# Mutating a minibinder against an Actinomycetes carrier domain

The target is a carrier domain-containing protein from Actinomycetes, and the sequence shown may be just one domain of it.

Target sequence: MQDRDELSRRIGTAFAAHRPAGCTDLAEDTNFFEAGYTSLRLTAVLATLADEDVALALLDVFRFPTRRSLSAEVARRLGLPAHPSSGERKALPWETRSGD

Starting minibinder: SLRASLSRALLRADQGVENYVKTGDKELVVRGKRALQRAAKAARGEPEDFELGVLIVNNFFFRLKRRFPDEPDLIERARKIKDDL

Structure prediction before any mutation:
Amino acid sequence: MQDRDELSRRIGTAFAAHRPAGCTDLAEDTNFFEAGYTSLRLTAVLATLADEDVALALLDVFRFPTRRSLSAEVARRLGLPAHPSSGERKALPWETRSGD
Amino acid sequence: SLRASLSRALLRADQGVENYVKTGDKELVVRGKRALQRAAKAARGEPEDFELGVLIVNNFFFRLKRRFPDEPDLIERARKIKDDL
Repeated sequence: MQDRDELSRRIGTAFAAHRPAGCTDLAEDTNFFEAGYTSLRLTAVLATLADEDVALALLDVFRFPTRRSLSAEVARRLGLPAHPSSGERKALPWETRSGD
Repeated sequence: SLRASLSRALLRADQGVENYVKTGDKELVVRGKRALQRAAKAARGEPEDFELGVLIVNNFFFRLKRRFPDEPDLIERARKIKDDL
């Protein structure tokens, strides 16, 4: 596994396999928790990803709560080519943004 | 570890919500949020873990409001479990 596009596809597929009721499609910037994912569903997603050698902790999803941000973080951990200064993550509706 | 404790409390809190859906027992949700807040409070000695704990507690409450918009009593009970984090 060394291709960012393939990594992104695997992550998207794993989330789609455990999609909550009412979520018909998970766009790249849709917040997982706004789409209805719970920690219980995320555990199943992470197990699927672990079977494909993509290791993530449950709490990582809280820091990177979209397909785009989570894929970028996994790519960073694997040393794949990525945007050099993309440490940015979206502010969540329930948190005060740092650096405002 | 403190992160393992946070993860377990979070999973139990979300299981409490599913059990509430099955039984109608609102105390299962309230208990879950309270336990999650206690796990976050226990992380106060470690700033990065505490910050994550606060994020998770706020995320849980956000998800409750989103999932149960027509249950003001449940949401108010969950809001009142506000404490000194």

All structures and outcomes here are computed by a prediction model rather than measured, and real binding may differ.

1. What does S7G/E48Y, in the binder's first and third helices, do to the starting design? Predicted affinity is much lower, so the starting design remains the baseline for comparison. Ser7 only grazes the target's Leu58 and Leu59, and Glu48 only grazes the target's Arg63. The mutant cannot be placed reliably on the target, and such light contacts do little to explain why. Glycine may loosen the first helix, and tyrosine removes a negative charge near an arginine, but their effects cannot be separated.

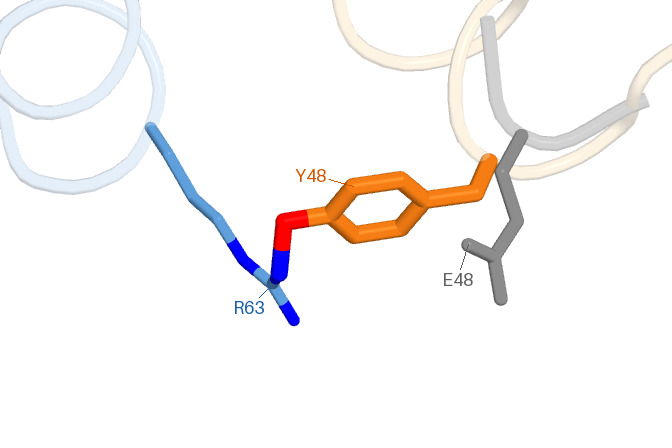
E48Y is shown near the target's Arg63, with the old side chain in gray, the new one in orange and target residues in blue. Only one of the repeated predictions is pictured each time, with dashes for its possible hydrogen bonds; the text follows the consensus of the predictions, so the two can differ.

2. How does R3V/R66L, which replaces an arginine in each of those helices, compare with the baseline? It is predicted to bind worse. The binder's Arg3 rests on the target's Leu59, close to the like charge of the target's Arg63. The binder's Arg66 lies against the target's Glu34 and hydrogen bonds to its backbone. The mutant's position is uncertain, but a leucine side chain cannot make that bond, which may outweigh any relief of repulsion at position 3.

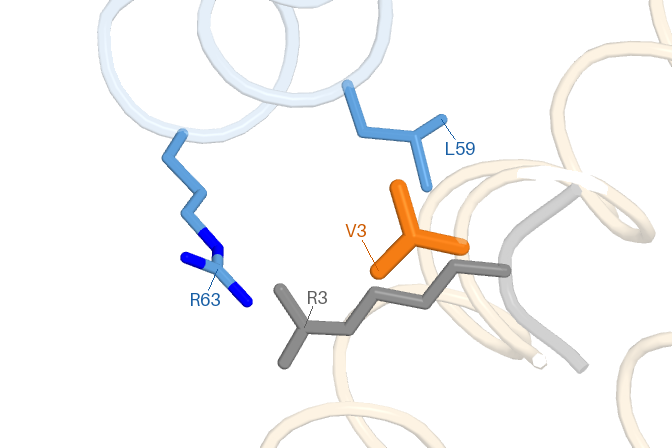
R3V is shown with the target's Leu59 and Arg63.

3. What happens with L10S/D14Q, on successive turns of the first helix? This design is expected to be a far weaker binder, and it is set aside. Leu10 sits against the target's Ser39, Leu58 and Phe62. Asp14 hydrogen bonds to both the side chain and the backbone of the target's Ser39 and touches its Leu40. No dependable binding arrangement emerges for the mutant. Serine offers little nonpolar surface, while glutamine is longer than aspartate and uncharged, so either could be responsible.

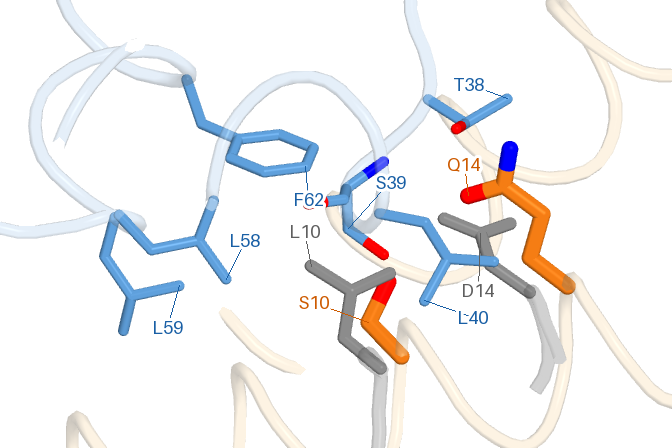
L10S/D14Q is overlaid on the earlier design's pose, with the target's Thr38, Ser39, Leu40, Leu58, Leu59 and Phe62.

4. Does L11I, an exchange of isomers in the first helix, matter? Predicted binding is essentially unchanged, and the baseline keeps Leu11. Leucine reaches the target's Ser39, Leu40 and Leu58, whereas isoleucine, which branches closer to the backbone, retains only Leu58. This suggests that nonpolar contact with the target's Leu58 is enough here, and that the other contacts contribute little.

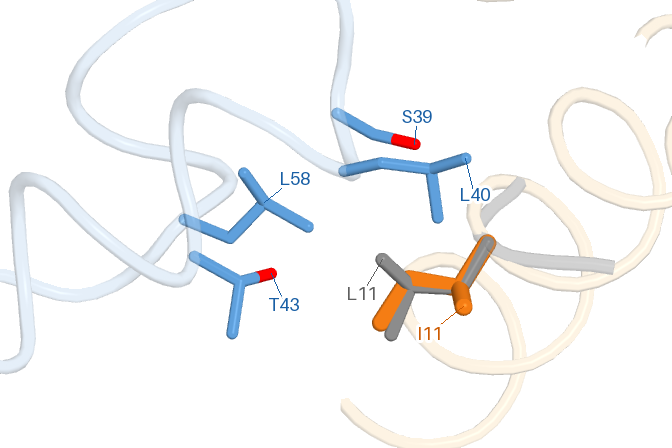
L11I is shown with the target's Ser39, Leu40, Thr43 and Leu58.

5. What follows from E18K/N59D, a change of charge in both the first and third helices? Predicted binding is sharply reduced, and neither mutation is kept. Glu18 just brushes the target's Leu40, but Asn59 nestles among the target's Phe33, Phe62 and Trp94. The model finds no convincing placement for the mutant. Aspartate has nearly the shape of asparagine, yet a charge is costly to shield from water among aromatic rings. That is a plausible cause, although the charge reversal at position 18 may contribute.

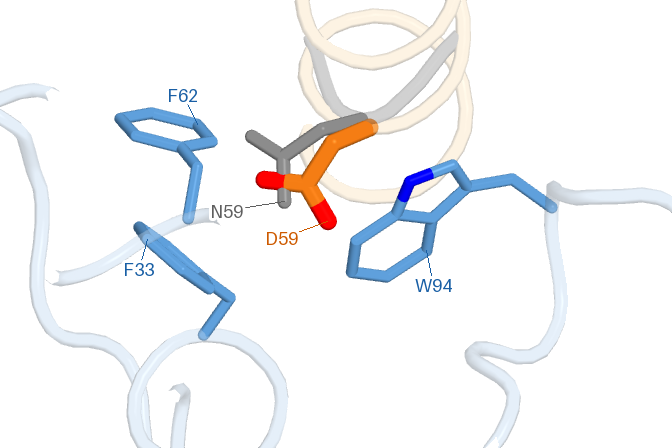
N59D is overlaid on the earlier design's pose, with the target's Phe33, Phe62 and Trp94.

6. How does the binder fare with L55P/R63A, both in the third helix? It is predicted to bind much worse, so the baseline stands. The binder's Leu55 leans on the target's Phe62, and the binder's Arg63 on the target's Phe33. How the mutant would dock is unclear. Proline lacks the backbone NH that a helix needs and may distort this one, while alanine is probably too short to reach Phe33.

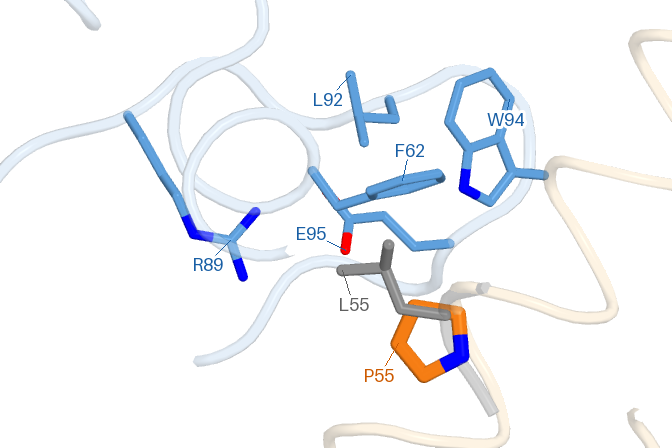
L55P is overlaid on the earlier design's pose, with the target's Phe62, Arg89, Leu92, Trp94 and Glu95.

7. What is the effect of S7T/N58D, in the first and third helices? Predicted affinity is higher, and this design becomes the baseline. Where Ser7 only skimmed the target's Leu58 and Leu59, Thr7 settles against Leu58, presumably helped by its extra methyl group. Meanwhile the binder's Asn58 touched the target's Trp94, and Asp58 has no consistent contact. Better packing at position 7 is an appealing explanation, but neither mutation is tested alone.

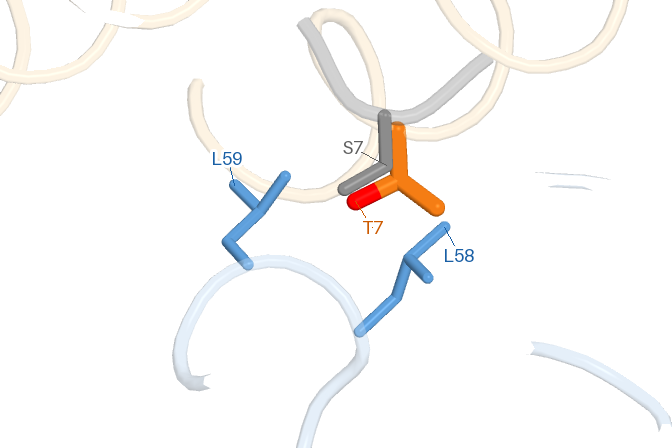
S7T is shown with the target's Leu58 and Leu59.

8. What comes of D14Y/D58Y, which turns an aspartate into tyrosine in each helix? Predicted affinity falls steeply, and both aspartates stay. The binder's Asp58 has no regular partner, but its Asp14 holds the hydrogen bonds to the target's Ser39. With no trustworthy position for the mutant, the cause can only be inferred. Tyrosine is unlikely to reproduce the compact geometry of those bonds, and a ring at position 58 may bring its own cost.

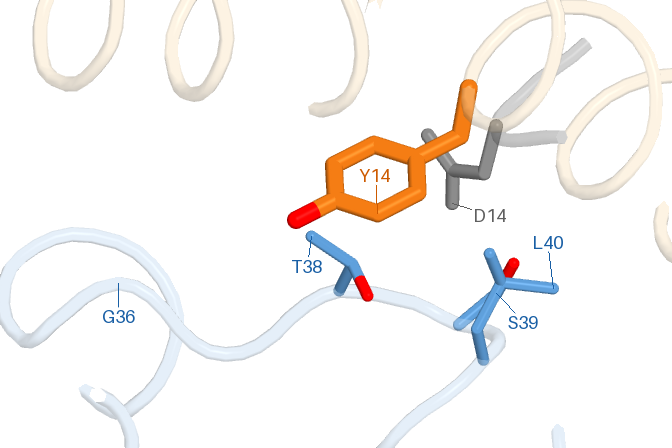
D14Y is overlaid on the earlier design's pose, with the target's Gly36, Thr38, Ser39 and Leu40.

9. What does D14Q do on its own? The result is expected to be a much weaker binder, and Asp14 is retained. The baseline's hydrogen bonds to the target's Ser39 and its contact with the target's Leu40 give way to a complex that the model cannot settle on. Glutamine can also form hydrogen bonds, so polarity alone seems insufficient. The site probably needs aspartate's short reach, its charge or both, since a carboxylate is well suited to accepting bonds from a serine hydroxyl and backbone NH. This mutation could by itself account for the result of design 3.

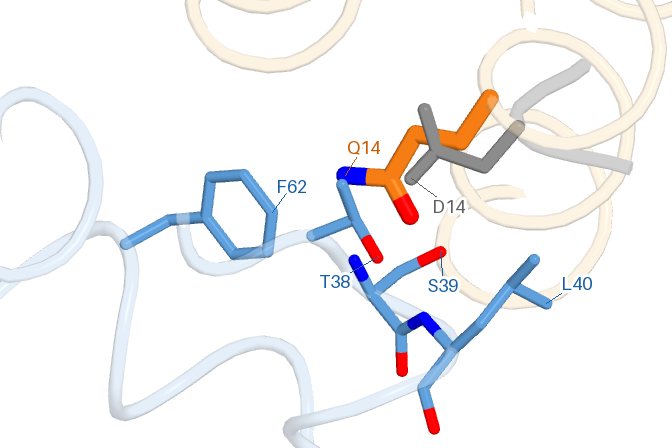
D14Q is overlaid on the earlier design's pose, with the target's Thr38, Ser39, Leu40 and Phe62.

10. And what about D58W alone, in the third helix? Predicted binding is greatly reduced, leaving the baseline as it is. Neither aspartate nor tryptophan holds a lasting contact with the target here. Elsewhere, the binder's Leu11 gains contact with the target's Leu40, while the binder's Arg66 loses its hydrogen bond to the backbone of the target's Glu34. The bulky ring may shift how the helix sits without finding a partner, though the contacts only partly explain so large a drop.

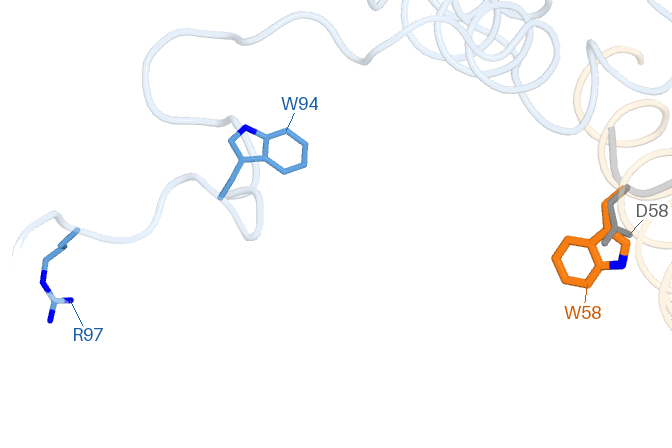
D58W is shown with the target's Trp94 and Arg97.

11. How does L10V/D14I, placing two beta-branched residues in the first helix, turn out? The design is predicted to bind far worse and is dropped. It shortens Leu10, which lies against the target's Ser39 and Phe62, and removes the carboxylate that bonds to Ser39. The mutant has no reliable docked arrangement. Isoleucine's side chain cannot hydrogen bond, so the result fits the other replacements of Asp14 and says little about Val10 itself.

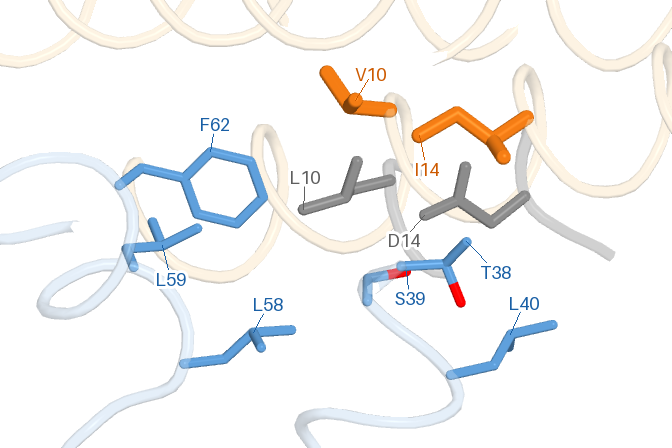
L10V/D14I is overlaid on the earlier design's pose, with the target's Thr38, Ser39, Leu40, Leu58, Leu59 and Phe62.

12. What does R3D, a charge reversal at the start of the first helix, bring? Predicted affinity is lower, so Arg3 stays. Asp3 still touches the target's Leu59, and it no longer places a positive charge beside the target's Arg63. That looks helpful, so the contacts do not explain the loss. Arginine's long hydrocarbon stem may cover Leu59 better than aspartate can, which might also apply to the valine in design 2.

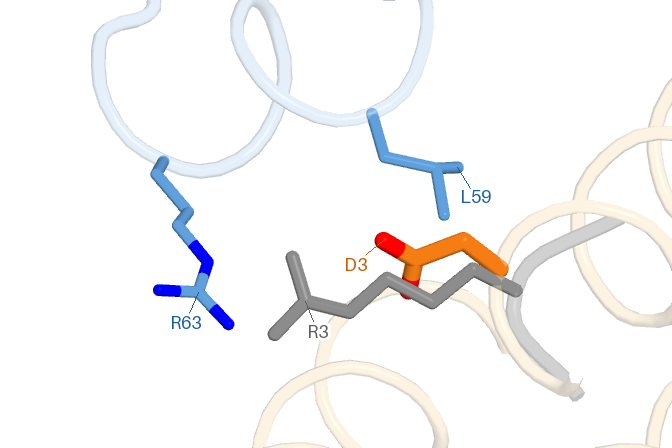
R3D is shown with the target's Leu59 and Arg63.

13. What happens when F62W enlarges an aromatic residue in the third helix? Predicted binding is improved, and Trp62 joins Thr7 and Asp58 in the baseline. In the previous baseline, the binder's Phe62 contacts only the target's Glu34. Tryptophan keeps that contact and also reaches the target's Phe33, Pro93 and Trp94. Its broader ring appears to bridge a helix and a loop of the target, where aromatic and proline rings offer good packing surfaces. Unlike the tryptophan at position 58, this one finds partners.

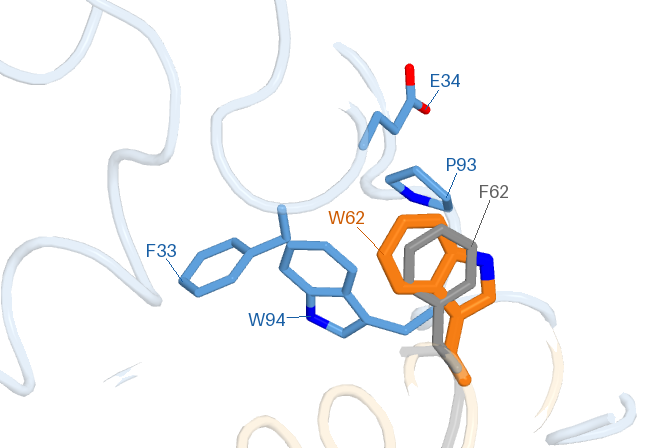
F62W is shown with the target's Phe33, Glu34, Pro93 and Trp94.

14. Where does L10T/N59V, in the first and third helices, leave the binder? It is expected to be a weaker binder, and the baseline holds. Thr10 keeps leucine's contact with the target's Phe62 but loses Ser39. Val59 retains asparagine's contacts with the target's Phe62 and Trp94 and adds Phe33. Among other shifts, the binder's Phe60 meets the target's Phe62, and its Ile56 leaves the target's Leu59. The smaller, more polar residue at position 10 may cost more than the new packing returns, but valine could also be at fault.

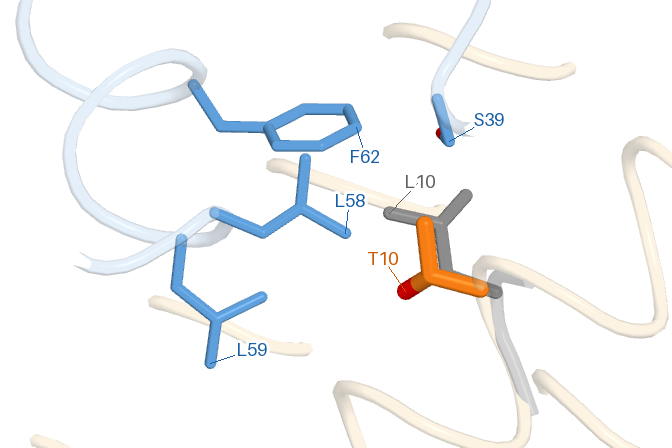
L10T is shown with the target's Ser39, Leu58, Leu59 and Phe62.

15. Does D73E, in a loop of the binder, make a difference? Predicted affinity stays about the same, and the mutation is not adopted. Neither residue makes regular contact with the target, and the charge is conserved. The binder's Arg3 loses its contact with the target's Leu59 at no evident cost, so that contact may matter less than design 12 suggests.

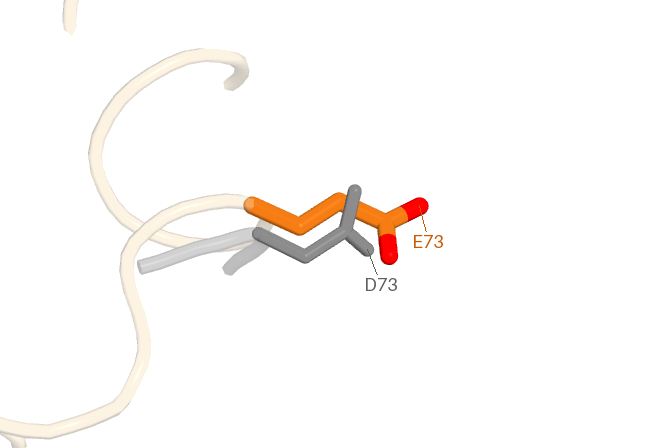
D73E is shown, with no target residue near enough to draw.

16. What results from R12Q, which removes a charge from the first helix? The design is predicted to bind about as well as the baseline, which keeps Arg12. Neither arginine nor glutamine engages the target consistently. Both are polar and comfortable in helices, which probably makes them interchangeable here.

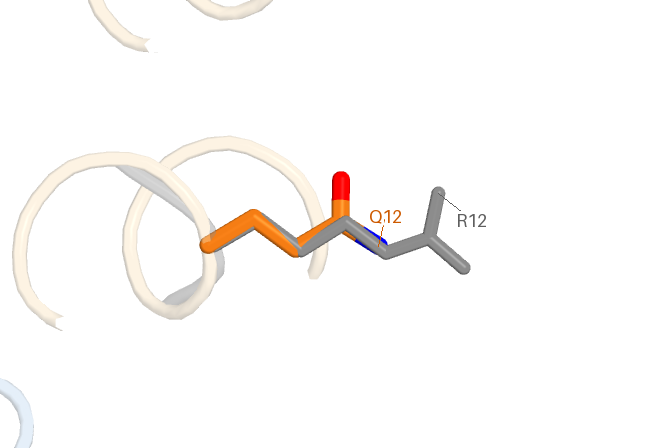
R12Q is shown, with no target residue near enough to draw.

17. How does F61R, in the third helix, affect the design? It is predicted to bind worse and is not carried forward. Phe61 has no persistent target contact, and Arg61 only glances off the target's Asp100. Contacts change in the first helix, however: the binder's Leu10 takes over the target's Leu58 from Thr7, and Asp14 trades packing on the target's Leu40 for packing on Ser39. Phe61 may support the binder's own fold and so help position its helices.

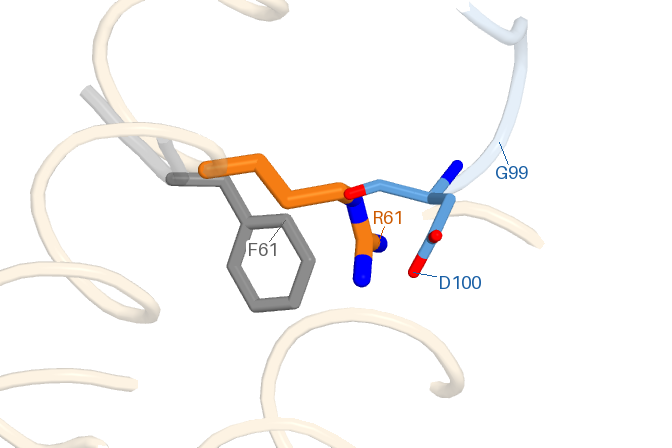
F61R is shown with the target's Gly99 and Asp100.

18. What happens when R12Q is paired with a mutation in the third helix, as R12Q/I56V? This design is expected to be a stronger binder, and both mutations enter the baseline. Gln12 remains out of contact. Ile56 touches the target's Leu59 and Phe62, whereas the smaller Val56 touches only Phe62. Because R12Q alone made no clear difference, I56V is the likely source of the gain, at least alongside Gln12. A lost contact does not explain an improvement, but removing a methyl group may let neighboring residues seat more closely.

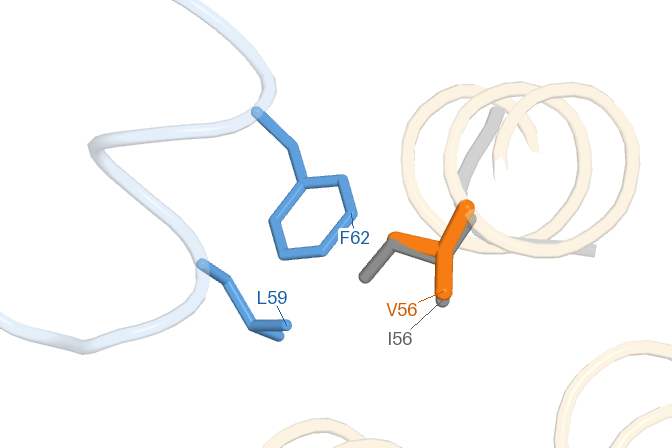
I56V is shown with the target's Leu59 and Phe62.

19. What is the outcome of N59D/R63Y, one turn apart in the third helix? Predicted affinity is far lower, and the baseline is retained. The binder's Asn59 lies among the target's Phe33, Phe62 and Trp94, and the binder's Arg63 rests on Phe33. The mutant cannot be positioned with any certainty. As in design 5, a charge among aromatic rings is a likely culprit, but N59D is never tested alone and Tyr63 may also fit poorly.

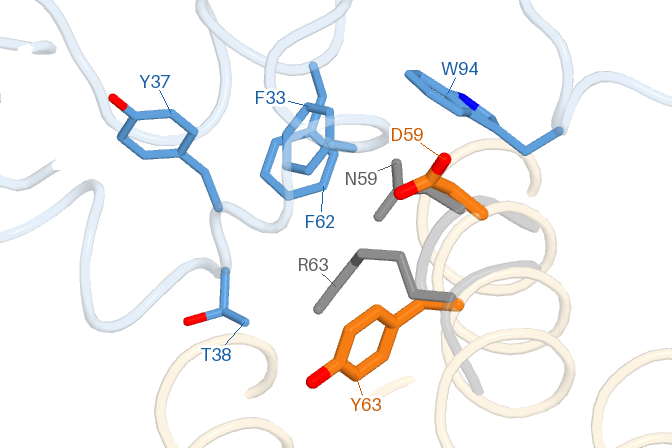
N59D/R63Y is overlaid on the earlier design's pose, with the target's Phe33, Tyr37, Thr38, Phe62 and Trp94.

The best design overall is design 18, which carries S7T/R12Q/I56V/N58D/F62W. It is predicted to bind far better than the starting design, and its interface is modelled with confidence.

Final sequence: SLRASLTRALLQADQGVENYVKTGDKELVVRGKRALQRAAKAARGEPEDFELGVLVVDNFFWRLKRRFPDEPDLIERARKIKDDL

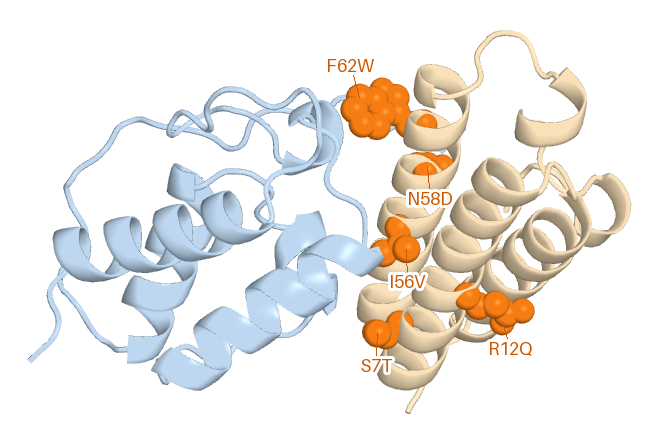
The whole final complex is shown with the target in pale blue, the binder in pale orange and the side chains that differ from the start as orange spheres.

The predictions favor a binder that pairs a precise polar anchor with well-fitted nonpolar packing. The anchor is Asp14, hydrogen bonded to the target's Ser39, and every design that replaces it has much lower predicted affinity. Nearby, the binder's Leu6, Thr7, Leu10, Leu11, Leu52 and Val56 cover the patch formed by the target's Leu40, Leu58, Leu59 and Phe62. Modest side chains with nonpolar surface suit this patch, with leucine apparently preferred at position 10, isoleucine tolerated at 11 and valine favored over isoleucine at 56.

On the third helix, the predictions favor a broad aromatic ring at position 62, spanning the target's Phe33, Glu34, Pro93 and Trp94. Leu55 also reaches that loop in the final design, and the small Asp58 now touches the target's Trp94. A neutral Asn59 sits among the target's aromatic rings, the binder's Arg63 rests on the target's Phe33, and Arg66 bonds to the backbone of the target's Glu34.

The models argue against a bulky ring at binder position 58, aspartate at 3 and arginine in place of Phe61. Less certainly, because these changes come only in pairs, they also disfavor a negative charge at 59 and glycine or proline within the contacting helices. Positions 12 and 73 lie off the interface and appear to tolerate similar polar residues.